A loop proline, flanked by a threonine and a lysine, marked the site on archaeal 30S ribosomal protein S8 against which a helical minibinder of 74 residues was modelled. All structures, and every gain, loss or retention of binding, were computed rather than measured.

Target sequence: MDILSDALNIIRVHKNAGKSECRVHSNKITGEVLKIMQREGYIGQFEQVTEGPSVYFVVKDIGPINDCGTIKPRAPLKAVDVSKAEEQYLPSKDFGVLIITTPKGIVTNKEIKDLKSGGRLVAFIY

Starting binder: DEESYEDLKLFIELIVEEDVEENGGDNIDDIEGEILPEVLEQAREYGVPPDETREVFREVLREYRYRRRLLEQQ

A model of the two together, with the target as the first chain:
């Protein structure tokens, strides 16, 4: 089961239902994506909560998200193709974010342009 | 350092997970031969030495084999 895909779907569904808060299962990639979403203004604070054997993120203040989801397959993304990926997955090149995994961490489409190296597409949020 | 190790490990885990989902994961040795060269090149572009990348890659595969064996016992 893909914990990140489920987490983004839960956030999207709760946003569409007018809910301000949700719980998602915790793993490393989900935590990194939530950090970026908070930094970019799509969610408020989130915290890790342990309930028995299970660990969750509680996401507070779900913000202005029109859509979000994972990108499958996790396609290789060459540095020269970042602008094309923005056109494919985002409504316009300056609206929304792409989440990209690299050997040096999880970055956005803006950040990867400064690196001049590629990665793999993981998710979109706009 | 720990942060650099975890970043590389996560990158490799996501690639291995994707390849396993597409191919069923029945032959881990085939997975290493198929994707390690690409992983080495991507890591090299970010300045990660090949010996470090190989070590983390094989750790990820070992963890995957262990997890898969547990599920097959279910």
């Amino acid at each position: 089961m893909d914990i990140l895909s489920d987490a983004l779907n839960i956030i999207r569904v709760h946003k569409n239902a007018g809910k301000s808060e949700c719980r998602v299962h915790s793993n490393k990639i989900t935590g990194e994506v939530l950090k970026i979403m908070q930094r970019e203004g799509y969610i408020g604070q989130f915290e890790q909560v342990t309930e028995g054997p299970s660990v969750y993120f509680v996401v507070k203040d779900i913000g202005p998200i029109n859509d979000c989801g994972t990108i499958k397959p996790r396609a290789p993304l060459k540095a020269v193709d970042v602008s094309k990926a923005e056109e494919q997955y985002l409504p316009s090149k300056d609206f929304g974010v792409l989440i990209i995994t690299t050997p040096k961490g999880i970055v956005t489409n803006k950040e990867i342009k400064d690196l001049k190296s590629g990665g793999r597409l993981v998710a979109f949020i706009y | 350092d720990e942060e650099s190790y975890e970043d590389l490990k996560l990158f490799i885990e996501l690639i291995v997970e994707e390849d396993v989902e597409e191919n069923g994961g029945d032959n881990i040795d085939d997975i290493e031969g198929e994707i390690l060269p690409e992983v080495l090149e991507q890591a090299r572009e970010y300045g990660v030495p090949p010996d470090e990348t190989r070590e983390v890659f094989r750790e990820v595969l070992r963890e995957y084999r262990y997890r898969r064996r547990l599920l097959e016992q279910q």

In the starting model, binder Leu8, Phe11, Ala43 and Tyr46 surrounded that proline, target Pro103. Binder Leu10 and Leu14 lay against target Ile29, while binder Glu17, Glu21 and Glu38 formed salt bridges with target Arg74, Lys72 and Arg120, respectively. Each variant was compared with the parent sequence, the best design at that point. Below, residues belong to the binder unless assigned to the target.

With p.Ile15Val + p.Gln42Glu, predicted binding went up. Val15, in the first helix, kept the contact that isoleucine had made with target Arg120. In the second helix, Gln42 had only grazed that arginine, whereas Glu42 formed a salt bridge with it. The added charge pairing was a plausible cause, although neither replacement was tested alone. Both were carried forward.

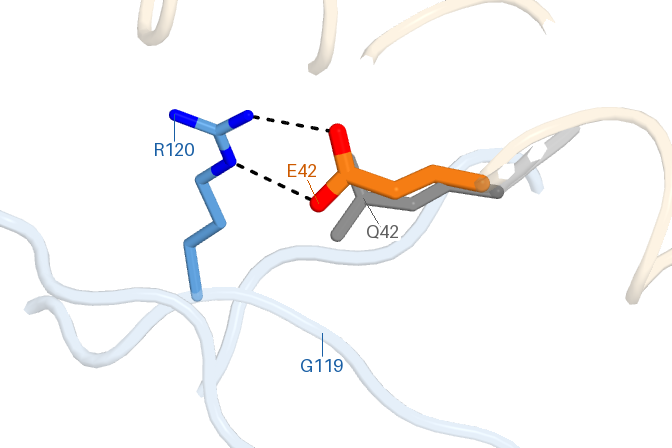
The p.Gln42Glu replacement beside target Gly119 and Arg120, with the old side chain gray, the new one orange and target residues blue. The close-ups each come from a single predicted structure, whose polar contacts are dashed; the text counts only contacts that most of the models share.

The variant p.Leu8Ala + p.Glu17Gln was judged a heavy loser for predicted binding. Ala8 preserved the backbone hydrogen bond to target Pro103 but lost leucine's nonpolar contact with it. Uncharged Gln17 gave up the salt bridge to target Arg74. Either loss could have mattered.

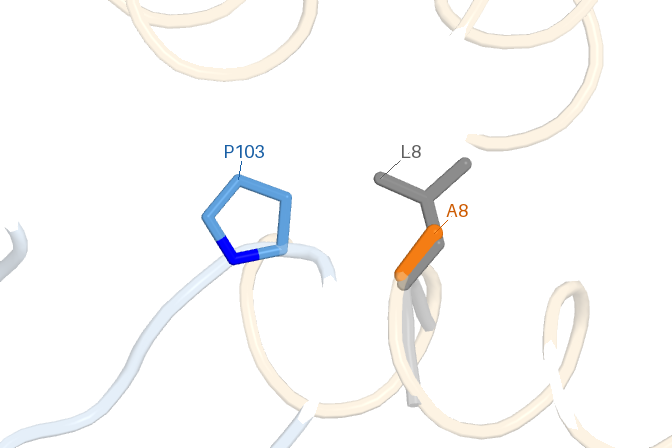
The p.Leu8Ala replacement beside target Pro103.

Placed in the parent sequence, p.Leu14Glu + p.Glu17Lys + p.Glu42Ile shifted modelled binding very unfavorably. Glu14 paired with target Arg74 but lost leucine's contact with target Thr101, and brought a charge against nonpolar target Ile29. Lys17 turned attraction to target Arg74 into likely repulsion, and Ile42 exchanged the bridge to target Arg120 for contact with target Pro103. A new bridge from Glu18 to target Arg120 evidently did not compensate.

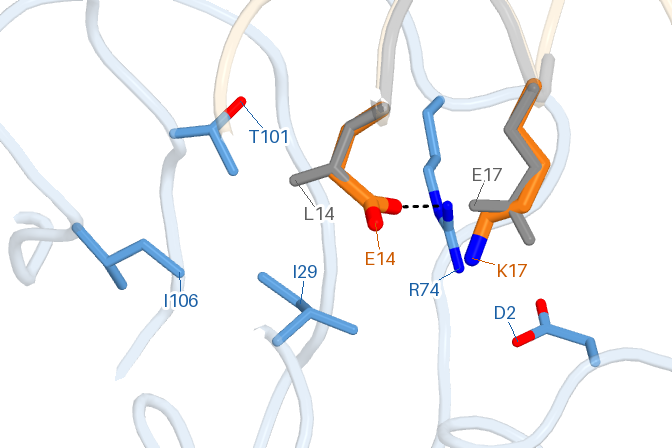
The p.Leu14Glu + p.Glu17Lys replacements with target Asp2, Ile29, Arg74 and Thr101.

With p.Phe11Leu + p.Glu17Arg + p.Glu42Asp, expected binding fell sharply. No reliable complex emerged, so only the old contacts could inform an explanation. Leu11 removed the aromatic ring resting on target Thr101, Thr102 and Pro103, Arg17 reversed the charge facing target Arg74, and Asp42 shortened the reach toward target Arg120.

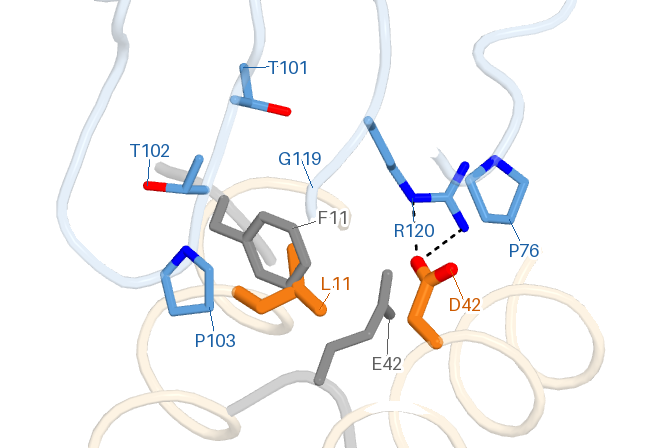
The p.Phe11Leu + p.Glu42Asp replacements with target Thr101, Thr102, Pro103 and Arg120.

The combination p.Gly33Asp + p.Tyr46Trp + p.Leu61Ile counted as neutral for predicted binding and was not retained. Like tyrosine, Trp46 lay along target Thr102 to Lys104 and hydrogen-bonded to the backbone of target Gly118; it also reached target Leu115. Either large aromatic side chain seemed to suit this surface. Positions 33 and 61 made no lasting target contact before or after.

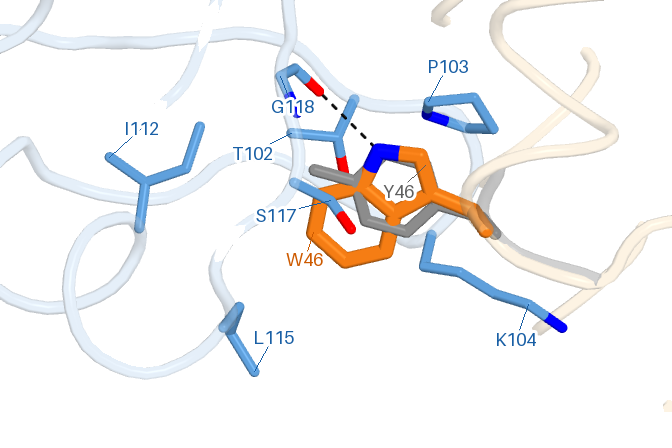
The p.Tyr46Trp replacement with target Pro103, Lys104, Leu115, Ser117 and Gly118.

Introducing p.Glu18Ala + p.Ala43Leu + p.Tyr46Ile moved computed binding far in the unfavorable direction. Ala18 lost the salt bridge to target Lys72 and the hydrogen bond to the backbone of target Arg74. Ile46 covered less of the target loops than tyrosine and no longer hydrogen-bonded to target Gly118. Leu43 still met target Pro103, though its bulk may have altered the fit.

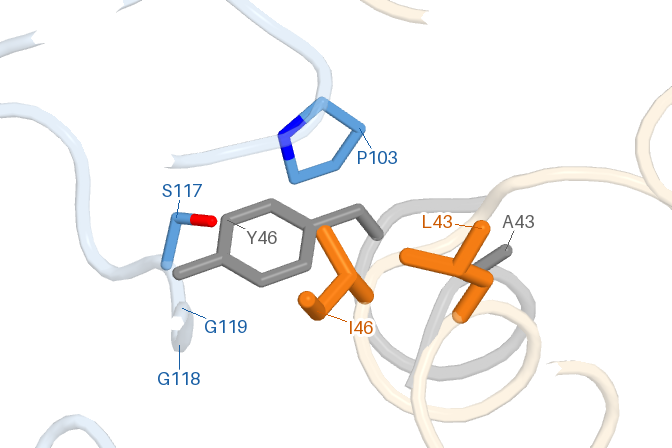
The p.Ala43Leu + p.Tyr46Ile replacements near target Pro103, Ser117 and Gly118, with the old binder laid onto the new pose.

Under p.Asp7Arg + p.Glu21Asp, predicted binding stayed about level, and the parent sequence was kept. Arg7 rested against target Lys104 and Gly105 as aspartate had, suggesting little charge preference there. The shorter Asp21 still bridged to target Lys72. Leu10 lost contact with target Ile29 at no apparent net cost.

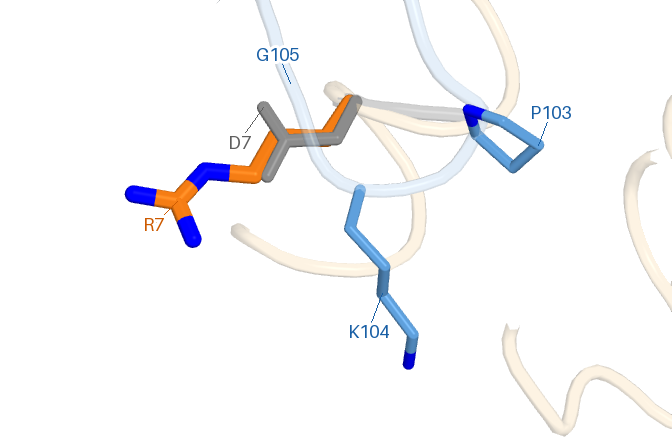
The p.Asp7Arg replacement beside target Pro103, Lys104 and Gly105.

The pair p.Phe11Tyr + p.Leu14Ile came out a loser for modelled binding. Tyr11 kept the ring contacts and added a hydrogen bond to target Arg120. Ile14 stayed against target Ile29 and Thr101 but lost leucine's packing and backbone hydrogen bond with target Arg74, and the Glu17 bridge to that arginine disappeared. Isoleucine's branching near the backbone may have disturbed the arginine, although a cost from the tyrosine hydroxyl could not be excluded.

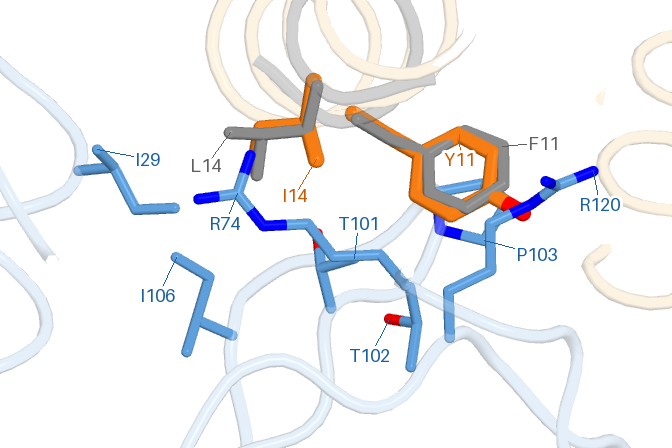
The p.Phe11Tyr + p.Leu14Ile replacements with target Ile29, Arg74, Thr101, Pro103 and Arg120.

In the parent sequence, p.Leu14Phe + p.Glu42Leu shifted expected binding unfavorably. The larger Phe14 reached target Arg120 and Val122, but its backbone hydrogen bond to target Arg74 was lost, and Glu18 replaced Glu17 as that arginine's salt-bridge partner. Leu42 traded the bridge to target Arg120 for contact with target Pro103, Gly118 and Gly119. Broader packing apparently did not repay the polar losses.

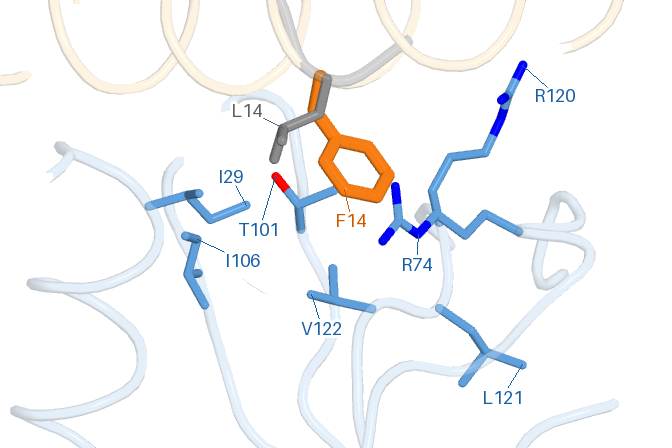
The p.Leu14Phe replacement with target Ile29, Arg74, Thr101, Arg120 and Val122.

With p.Leu8Pro + p.Leu14Trp + p.Tyr46Gln, computed binding dropped steeply, and the binder could not be placed with confidence. Pro8 may have distorted the helix where leucine had met target Pro103, and Trp14 may have been too large for the space beside target Ile29 and Arg74. Gln46 removed an aromatic ring from the target's proline loop.

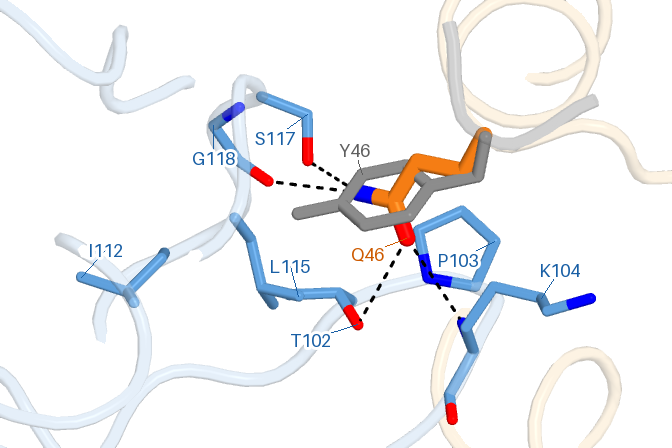
The p.Tyr46Gln replacement with target Thr102, Pro103, Lys104, Ser117 and Gly118.

The variant p.Glu6Lys + p.Glu17Lys + p.Glu18Leu rated as a loss for predicted binding. Position 6 had scarcely met target Lys28 and now had no steady partner. Lys17 and Leu18 gave up the polar links to target Arg74 and Lys72, and the Leu14 hydrogen bond and Glu21 bridge went with them. This basic patch appeared to need acidic partners.

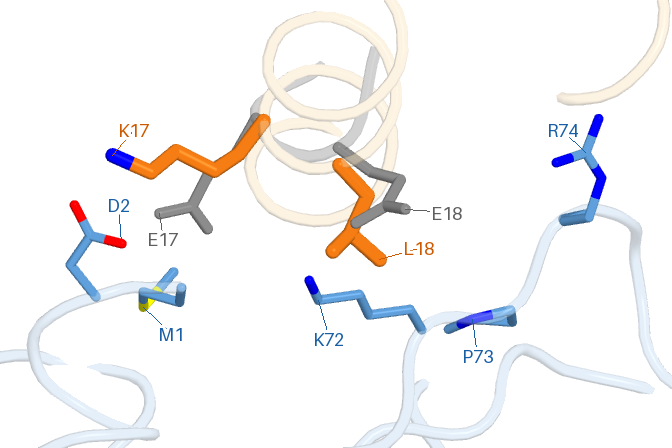
The p.Glu17Lys + p.Glu18Leu replacements with target Met1, Asp2, Lys72, Pro73 and Arg74.

Adding p.Leu14Ile + p.Glu22Asp to the parent sequence changed modelled binding for the worse. Position 22 only brushed target Pro73 with either acid. Ile14 again lost its hold on target Arg74, and the Glu17 bridge again broke, although Glu18 gained one to that arginine. The recurrence suggested that side-chain shape mattered at position 14, beyond hydrophobicity alone.

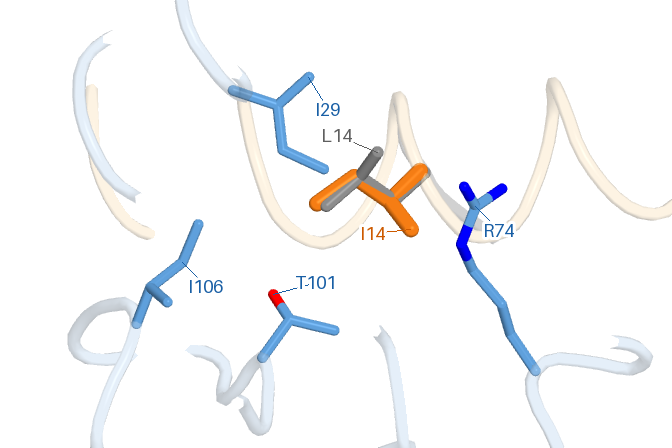
The p.Leu14Ile replacement with target Ile29, Arg74, Thr101 and Ile106.

With p.Leu14Met + p.Ala43Leu, predicted binding went down markedly. Flexible Met14 kept leucine's contacts and added target Val122. Leu43 remained against target Pro103, but Leu8 parted from that proline, Tyr46 from target Thr102, and Glu38 from target Arg120. Crowding at position 43 would fit both variants carrying leucine there, although neither isolated it.

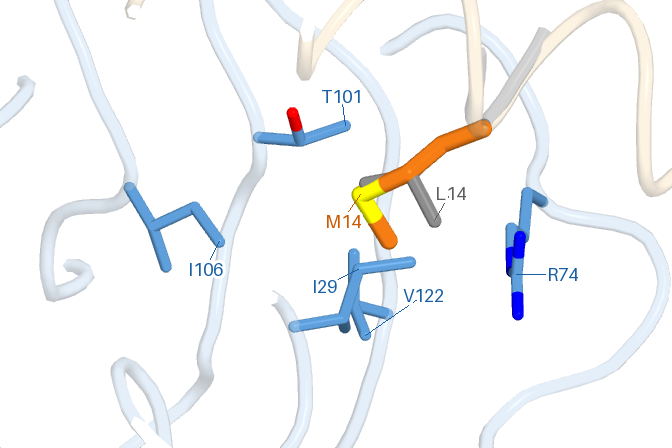
The p.Leu14Met replacement with target Ile29, Arg74, Thr101 and Val122.

The set p.Glu6Asp + p.Phe11Thr + p.Glu18Arg lost by a wide margin in expected binding and gave no dependable bound structure. Position 6 had been peripheral. The likelier causes were Thr11, too small to replace the ring against target Thr101 to Pro103, and Arg18, which put a positive charge where glutamate had engaged target Lys72 and Arg74.

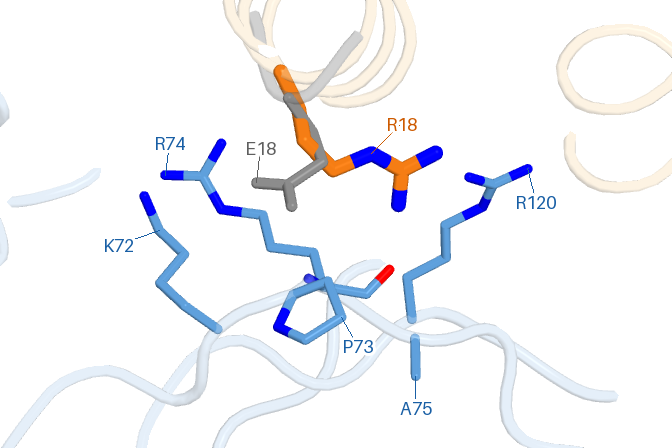
The p.Glu18Arg replacement near target Lys72, Pro73 and Arg74, with the variant laid onto the earlier design's pose.

Once in the parent sequence, p.Phe11Asn + p.Ala43Gly caused a large unfavorable shift in computed binding. The new contacts could not be reliably modelled, but both original residues had touched target Pro103. Small, polar Asn11 presumably could not supply phenylalanine's nonpolar surface, while Gly43 removed a methyl group and may have loosened the second helix.

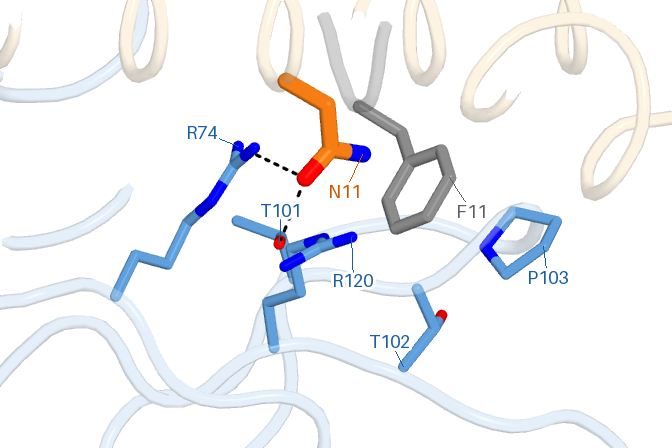
The p.Phe11Asn replacement with target Thr101, Thr102, Pro103 and Arg120.

Under p.Asp7Arg + p.Leu10Thr + p.Glu17Met, predicted binding declined. Arg7 kept the contacts with target Lys104 and Gly105. Thr10 hydrogen-bonded to target Lys28 but no longer reached target Ile29 or Ile106. Met17 lost the bridge to target Arg74, and the Leu14 hydrogen bond to that arginine also vanished. Because Arg7 had been tolerated earlier, positions 10 and 17 were the more probable sources.

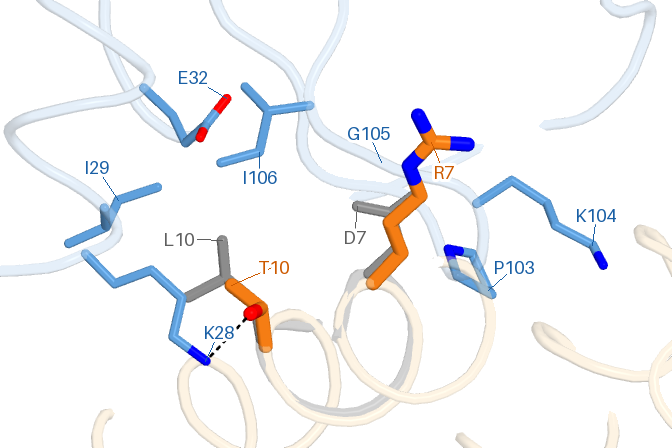
The p.Asp7Arg + p.Leu10Thr replacements with target Lys28, Ile29, Lys104, Gly105 and Ile106.

The variant p.Asp7Arg + p.Leu71Ala + p.Glu72Arg was classed as neutral for modelled binding and was not carried forward. Arg7 once more took aspartate's place against target Lys104 and Gly105, while Leu10 slipped from target Ile29. Binder positions 71 and 72, in the third helix, had no steady target contact in either form.

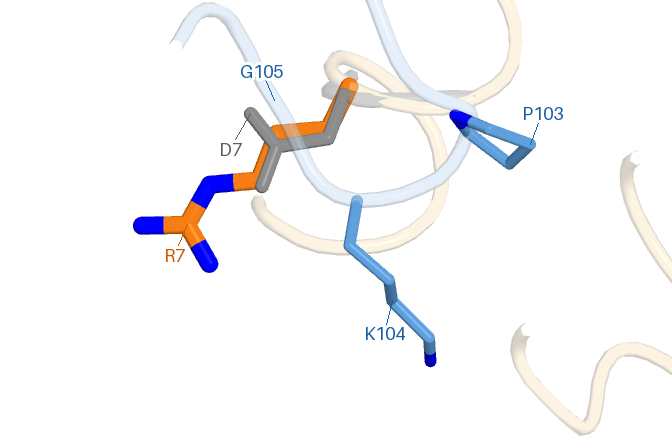
The p.Asp7Arg replacement with target Pro103, Lys104 and Gly105.

Placed in the parent sequence, p.Glu13Gln + p.Glu18Asp + p.Glu22Gln shifted predicted binding favorably, and all three were retained. Asp18 lost the bridge to target Lys72 but stayed against target Pro73 and Arg74, keeping the hydrogen bond to the arginine's backbone. Gln22 settled onto target Pro73, which glutamate had only skimmed. Position 13 had no steady partner either way. The closer proline contact may have helped, but the contacts did not fully explain the gain.

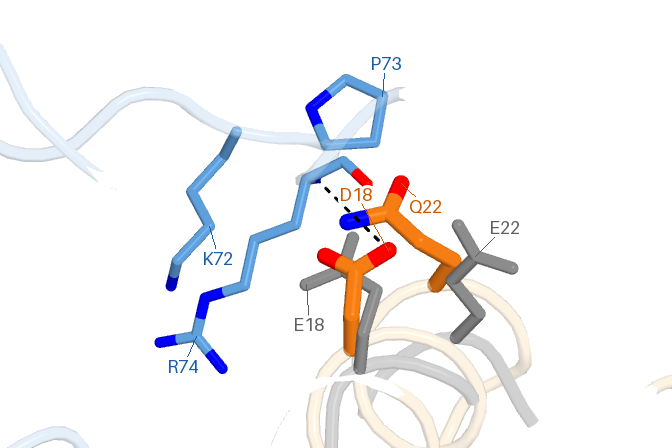
The p.Glu18Asp + p.Glu22Gln replacements with target Lys72, Pro73 and Arg74.

The best design overall thus carried p.Glu13Gln + p.Ile15Val + p.Glu18Asp + p.Glu22Gln + p.Gln42Glu. It was predicted to bind better than the starting binder, with a confidently modelled interface.

Final binder: DEESYEDLKLFIQLVVEDDVEQNGGDNIDDIEGEILPEVLEEAREYGVPPDETREVFREVLREYRYRRRLLEQQ

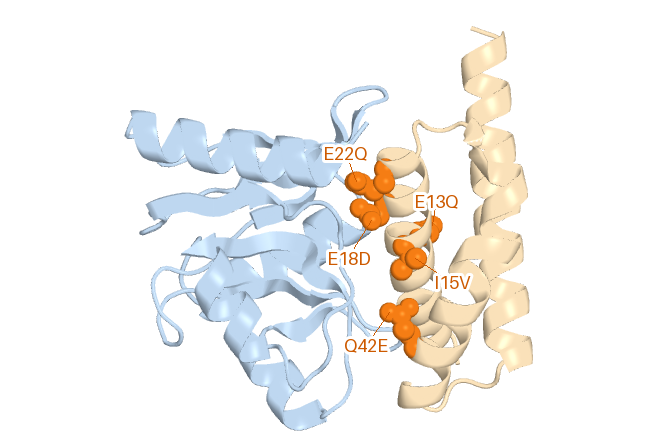
The final complex, with the target pale blue, the binder pale orange and side chains that differ from the start as orange spheres.

Taken together, and allowing that replacements were always tested in groups, the predictions favored a close, largely nonpolar fit around target Pro103: leucine at binder position 8, phenylalanine at 11, alanine at 43, and tyrosine or tryptophan at 46. They favored leucines at 10 and 14 for the surface around target Ile29, with Leu14 also engaging target Arg74. Acidic side chains suited the basic surroundings, with Glu17 facing target Arg74, either acid at 18 bonding to its backbone, either acid at 21 facing target Lys72, and Glu38 and Glu42 facing target Arg120. Val15 and Gln22 completed the best interface, while position 7 and the sampled positions in the third helix tolerated change. The predictions argued against removing the ring at 11 or 46, resizing position 43, replacing Leu14 even with another hydrophobic residue, and neutralizing or reversing the charge at 17 or 18.